The target is a dinitrogenase iron-molybdenum cofactor biosynthesis domain-containing protein from a Theionarchaea archaeon.

Target sequence: MENEKKIRCAHLFLISEGDPALHHATFETTHVVIDIYAVDNLEKGEELCRTLVNEGTSLIELCGSWGYEGASRILRATGNRVPVGFITHQQHNSILLAQVMGTSTNPYNKL

Starting nanobody, numbered sequentially along the chain: QVQLQESGGGLVQAGGSLRLSCAASGNSYSLYWMGWYRQAPGKEREFVAAILLDLYTSYADSVKGRFTISRDNAKNTVYLQMNSLKPEDTAVYYCASAGATYWGQGTQVTVSS

Modelled complex:
Amino acid sequence: MENEKKIRCAHLFLISEGDPALHHATFETTHVVIDIYAVDNLEKGEELCRTLVNEGTSLIELCGSWGYEGASRILRATGNRVPVGFITHQQHNSILLAQVMGTSTNPYNKL
Amino acid sequence: QVQLQESGGGLVQAGGSLRLSCAASGNSYSLYWMGWYRQAPGKEREFVAAILLDLYTSYADSVKGRFTISRDNAKNTVYLQMNSLKPEDTAVYYCASAGATYWGQGTQVTVSS
């Protein structure tokens, strides 16, 4: 009866009105457990990620709204103990990105 | 494998209180998120309350200020303290984990007028 250790990954979205007790999902495969969270500010992100790493999360991935500053804060909050990556967009899709994100109701406009 | 067992339901008069318990077992990450749902006869199951780790809670509007979710991690148990109960709170209450992926069998709460 073997239990293989799975990679435990957390994906965090920084979204206006994100509430991790409401906006959360989890799924797993044979080798990976993935938790998905939304938070609405950097301080909640730091607090949640610190706790998750202490509980055994081994990889953190962030949506693009975190930016370099947000990713740096998460890496420091977790003590450089696990990899922290984040999404960047390059020039190849900048017009399309601006069209999607250029509304007055953009949920990623806080920070 | 997650197992959830509710207890603490029963019959109570309006204005009264009950505390529900959910004893849980499973991988720690499957128990980070724990929640309560309820289903009254002839109605769809509805969200009541959730707790993520020891950090965040959320409540349905209909129970805010009356119900409190909490947890005891040493016992792997989640609680729902229900105060100022109303006949409208009559339902089968279900414990859930992992974003409502896993479910208990339910416990009946009946609030008499």

All structures and outcomes here are computed, so experiments might show different effects on binding.

## Design 1: positions 56 and 57

The binder's CDR2 takes two substitutions, Tyr56 to Phe and Thr57 to Lys. Tyr56 lies against target Pro20, Lys44 and Leu48, hydrogen bonding to Glu47 and the Lys44 backbone; Thr57 only grazes target Ala21.

The design comes out ahead in the prediction, and both substitutions carry forward. Phe56 keeps the packing without the hydrogen bonds, Lys57 remains peripheral, and binder Ser58 gains a hydrogen bond to target Asp19. The ring may matter more than the hydroxyl, though this pair cannot establish that.

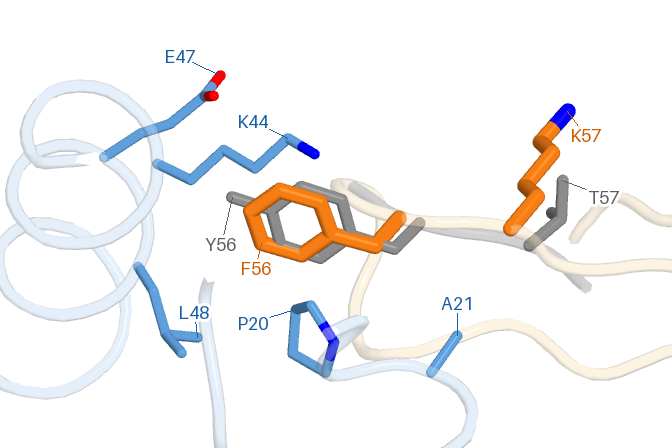
Tyr56 to Phe and Thr57 to Lys near target Pro20, Lys44, Glu47 and Leu48, with old side chains gray, new ones orange and target residues blue. These views use one predicted model apiece and draw its polar contacts as dashes; only those that persist from model to model count as bonds in the text.

## Design 2: position 32

In CDR1, the substitution is Tyr32 to Arg. The tyrosine packs against target Leu52 and Glu55 and hydrogen bonds to Arg8 and the Glu55 backbone.

The design ranks about level with the best so far and is not kept. Arg32 forms salt bridges with target Asp35 and Glu55, while binder Tyr29 trades a hydrogen bond to target Glu28 for one to Asp35. The gains apparently just offset the losses.

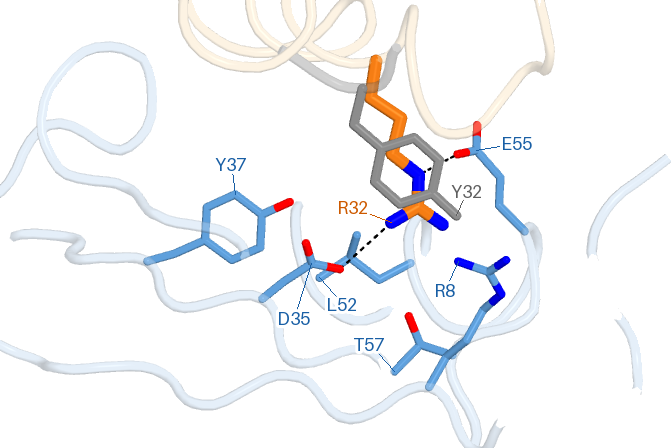
Tyr32 to Arg beside target Arg8, Asp35, Leu52 and Glu55.

## Design 3: positions 32, 50 and 56

This design combines Tyr32 to Val, Ala50 to Val and Phe56 to Leu. Tyr32 meets target Arg8, Leu52 and Glu55, Ala50 brushes Ala21, and Phe56 rests on Pro20, Lys44 and Leu48.

It scores far below the best design so far. The model cannot place the binder reliably, so there are no new contacts to read. Losing two aromatic rings is a plausible cause.

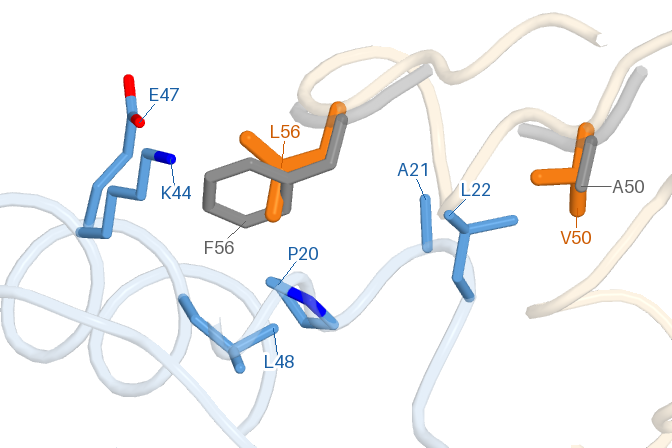
Phe56 to Leu and Ala50 to Val near target Pro20, Ala21, Lys44 and Leu48.

## Design 4: positions 29, 32 and 99

The substitutions are Tyr29 to His, Tyr32 to Arg and, in CDR3, Gly99 to Ser. Tyr29 touches target Arg8, Glu28 and Val33, Tyr32 touches Arg8, Leu52 and Glu55, and Gly99 has no lasting contact.

Together they are predicted to strengthen binding, and all three are kept. His29 packs on the target's strands at Thr26, Val33 and Asp35, hydrogen bonding to Asp35. Arg32 pairs with Asp35 and Glu55, and Ser99 hydrogen bonds to target His24. Since Arg32 alone was neutral, the gain probably involves His29 or Ser99, perhaps in concert with it.

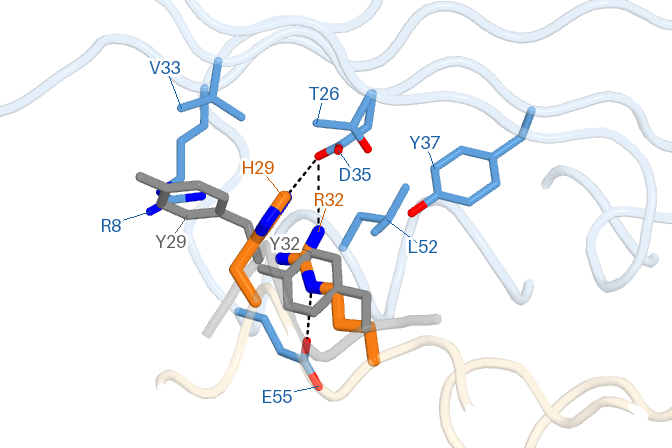
Tyr29 to His and Tyr32 to Arg among target Arg8, Thr26, Val33, Asp35 and Glu55.

## Design 5: position 52

The binder's Leu52 to Arg replaces a CDR2 side chain nestled against target Pro20, Ala21 and Tyr37.

The design ranks much lower, with no dependable bound structure. A long, charged side chain probably fits this largely nonpolar spot poorly.

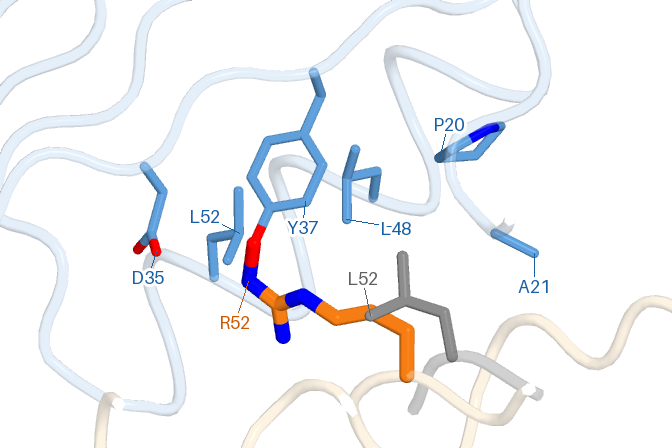
Leu52 to Arg in the binder, near target Pro20, Ala21 and Tyr37.

## Design 6: position 53

Leu53 to Phe alters a CDR2 residue that only skims the target helix at Leu48, Thr51, Leu52 and Glu55.

The result is superior by the score and becomes the best design so far. Phe53 packs against those same residues, suggesting that the larger ring fills space the leucine left open.

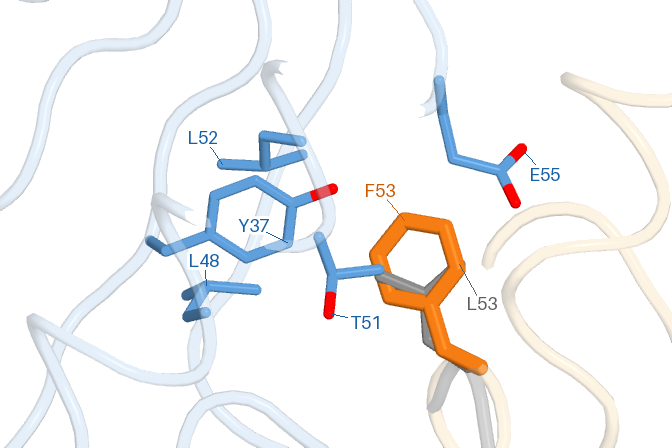
Leu53 to Phe against target Leu48, Thr51, Leu52 and Glu55.

## Design 7: positions 32, 33 and 50

Here the binder takes Arg32 to Leu, Trp33 to Phe and Ala50 to Gly. Arg32 now pairs with target Asp35 while sitting near the like-charged Arg8. Trp33 packs on and hydrogen bonds to target His24 and Ala21, the latter through its backbone; Ala50 grazes Ala21.

The design falls far behind in the prediction. Leu32 scarcely reaches target Tyr37, Phe33 keeps only the His24 packing, and Gly50 stays marginal. The lost salt bridge and hydrogen bonds could each contribute.

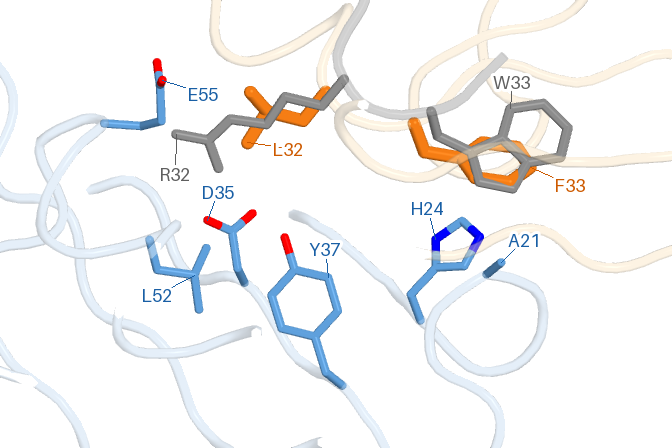
Trp33 to Phe and Arg32 to Leu near target Ala21, His24, Asp35 and Tyr37.

## Design 8: positions 50, 53 and 56

CDR2 receives Ala50 to Thr, Phe53 to Ala and Phe56 to Glu. Ala50 lies at the edge of target Ala21, while the two phenylalanines cover Pro20 and the helix from Lys44 to Glu55.

This is predicted to weaken binding greatly, and the binder's placement becomes uncertain. Removing both rings and putting an acid near target Glu47 are likely causes, though their shares are unknown.

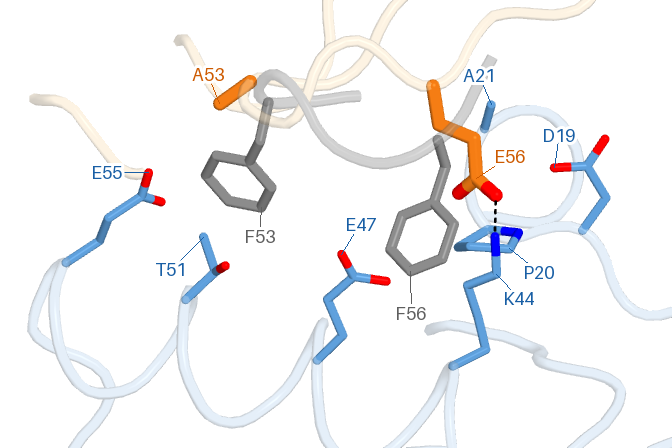
Phe56 to Glu and Phe53 to Ala near target Pro20, Lys44, Glu47, Thr51 and Glu55.

## Design 9: position 52

The binder's Leu52 to Val shortens the side chain that touches target Pro20, Ala21 and Tyr37.

It scores far below the best design so far. Val52 reaches only Ala21. Taken with the arginine result, this suggests the site needs leucine's length and shape as well as its nonpolar character.

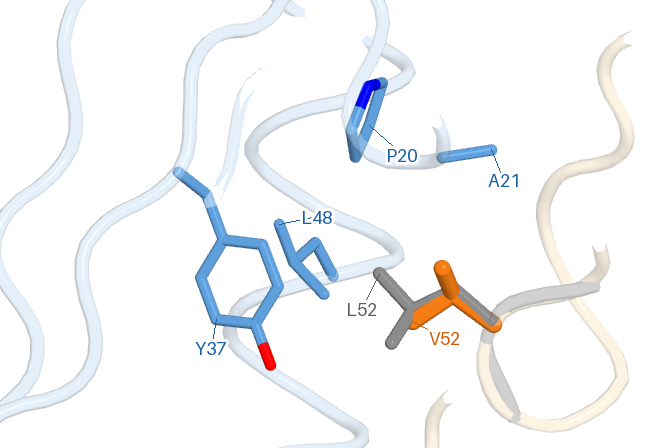
Leu52 to Val in the binder, beside target Pro20, Ala21 and Tyr37.

## Design 10: positions 32, 33 and 56

Arg32 to Leu, Trp33 to Ser and Phe56 to Trp come together. Arg32 pairs with target Asp35, Trp33 engages Ala21 and His24, and Phe56 packs on Pro20, Lys44 and Leu48.

The design is far inferior by the score. Trp56 adds packing on target Glu47, but Leu32 makes only glancing contacts, Ser33 merely rests on His24, and binder Ser99 loses its hydrogen bond. The CDR1 losses could explain the drop, so Trp56 cannot be judged separately.

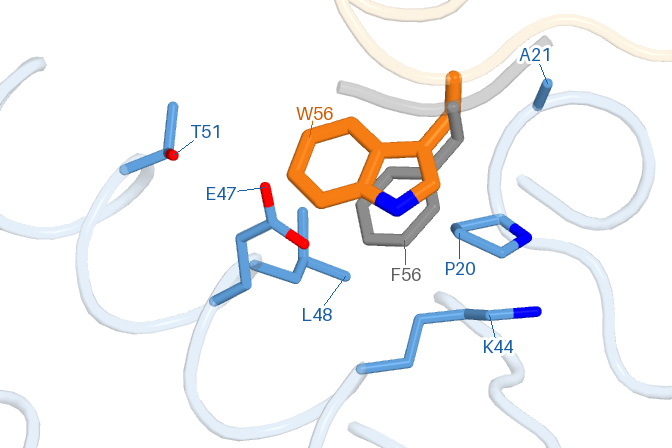
Phe56 to Trp near target Pro20, Lys44, Glu47 and Leu48.

## Design 11: position 56

Phe56 to Leu, this time alone, replaces the binder's ring against target Pro20, Lys44 and Leu48.

The design ranks far lower and yields no trustworthy complex. Being hydrophobic seems insufficient here; the site probably needs a broad, flat ring. This substitution may also account for much of the drop in design 3.

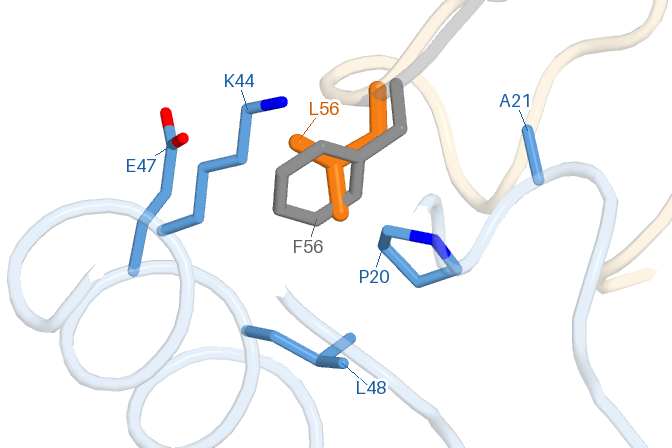
Phe56 to Leu near target Pro20, Lys44 and Leu48.

## Design 12: positions 32, 53 and 57

The binder takes Arg32 to Lys, Phe53 to Ile and Lys57 to Gly. Arg32 pairs with target Asp35, Phe53 spans Leu48, Thr51, Leu52 and Glu55, and Lys57 brushes Asp19 and Ala21.

The combination comes out far behind in the prediction. Lys32 packs on target Leu52 and stays near Arg8 without the salt bridge, Ile53 retains only Thr51, and Gly57 hardly makes contact. Uncompensated repulsion and thinner helix coverage may both matter.

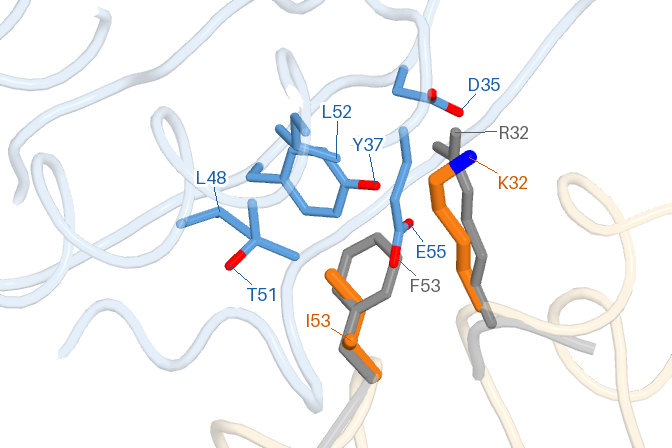
Phe53 to Ile and Arg32 to Lys near target Asp35, Leu48, Thr51, Leu52 and Glu55.

## Design 13: positions 29, 50 and 52

This design joins His29 to Tyr, Ala50 to Gln and Leu52 to Val in the binder. His29 contacts target Thr26, Val33 and Asp35, Ala50 grazes Ala21, and Leu52 meets Pro20, Ala21 and Tyr37.

It scores far below the best design so far, without a reliable binding position. Val52 was already very costly alone, so little can be inferred about the other two.

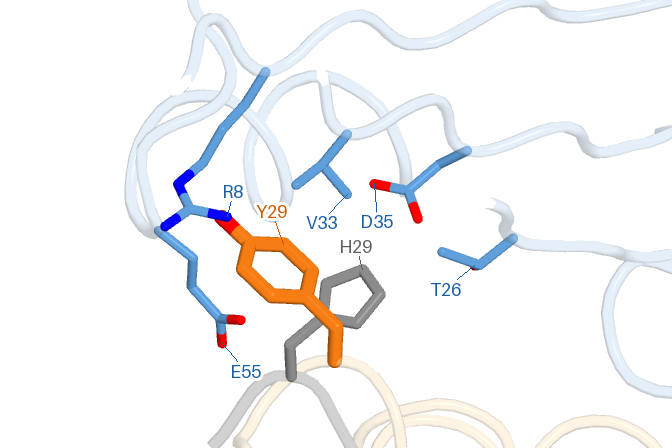
His29 to Tyr near target Thr26, Val33 and Asp35.

## Design 14: position 56

Phe56 to Tyr returns a hydroxyl to the binder's ring on target Pro20, Lys44 and Leu48.

The design ranks lower. Tyr56 keeps the packing and restores the hydrogen bonds to target Glu47 and the Lys44 backbone, so the contacts alone do not explain the loss. Those bonds may not repay the cost of taking the hydroxyl out of water. The result supports Phe56 as a contributor in design 1.

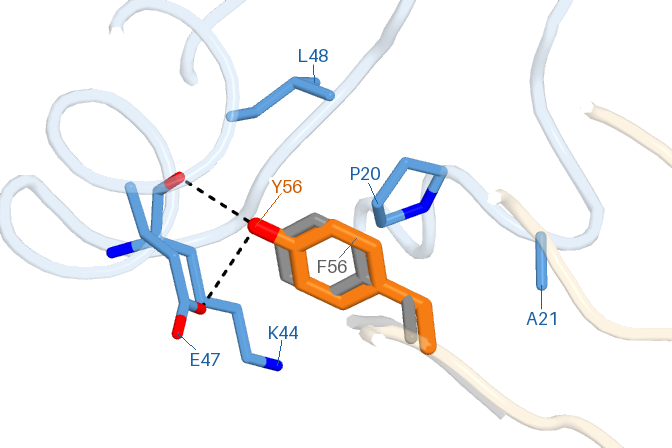
Phe56 to Tyr beside target Pro20, Lys44, Glu47 and Leu48.

## Design 15: positions 32, 55 and 58

The substitutions are Arg32 to Tyr, Leu55 to Lys and Ser58 to Asn. Arg32 pairs with target Asp35, Leu55 rests on Thr51, and Ser58 hydrogen bonds to Asp19 and touches Leu22.

A large weakening of binding is predicted. Tyr32 contacts target Glu55, Lys55 packs on Glu47 and hydrogen bonds to Thr51, and Asn58 keeps the serine's partners while adding Ala21. However, the salt bridge disappears, binder Phe47 leaves target Leu22, and binder Leu52 leaves Ala21. These losses may outweigh the gains, but no single substitution can be blamed.

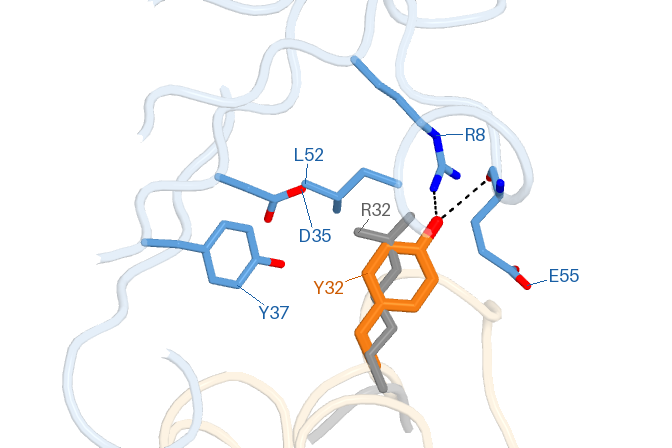
Arg32 to Tyr near target Arg8, Asp35 and Glu55.

## Design 16: position 57

Lys57 to Ser shortens a binder side chain that only lightly touches target Asp19 and Ala21.

The score is essentially unchanged, and Lys57 stays. Ser57 is just as peripheral, although binder Trp33 loses its hydrogen bond to target His24. The lysine's charge appears to contribute little.

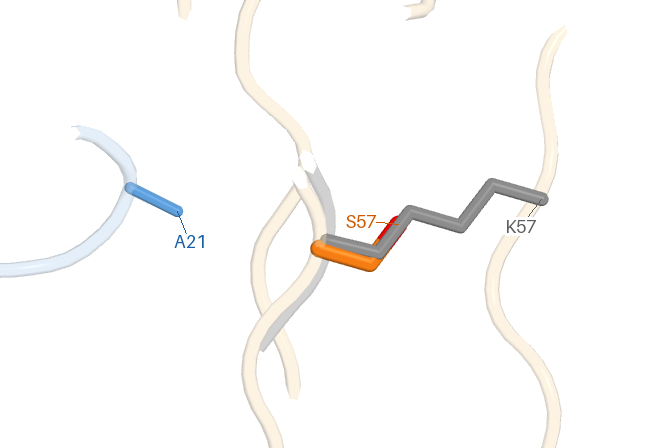
Lys57 to Ser near target Ala21.

## What the predictions favor

Design 6 is the best overall, carrying His29, Arg32, Phe53, Phe56, Lys57 and Ser99. It ranks far above the starting nanobody, with a moderately confident predicted interface.

Final sequence: QVQLQESGGGLVQAGGSLRLSCAASGNSHSLRWMGWYRQAPGKEREFVAAILFDLFKSYADSVKGRFTISRDNAKNTVYLQMNSLKPEDTAVYYCASASATYWGQGTQVTVSS

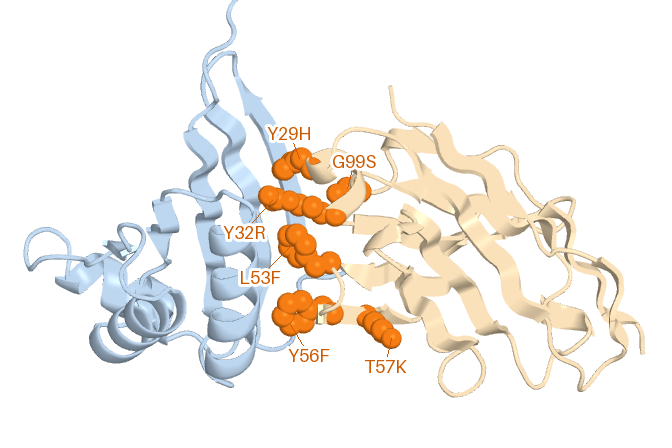
The final complex, with the target pale blue, the binder pale orange and side chains that differ from the start as orange spheres.

The clearest preferences lie in the binder's CDR2. The predictions favor leucine at 52, against target Pro20, Ala21 and Tyr37, and phenylalanines at 53 and 56, covering the target helix. Each is supported by single substitutions.

On the target's strands, they favor polar partners: binder His29 and Arg32 for Asp35, and Trp33 and Ser99 for His24, with Trp33 also bonding to the Ala21 backbone. This evidence comes mostly from combined substitutions and is less certain. Binder Phe47, Leu55 and Ser58 supply further contacts but are untested individually, while position 57 accepts serine as readily as lysine.

The predictions argue against shortening or charging binder position 52, putting leucine or tyrosine at 56, or trading the ring at 53 for a smaller side chain. Extra hydrogen bonds or salt bridges do not by themselves ensure a higher rank against this target.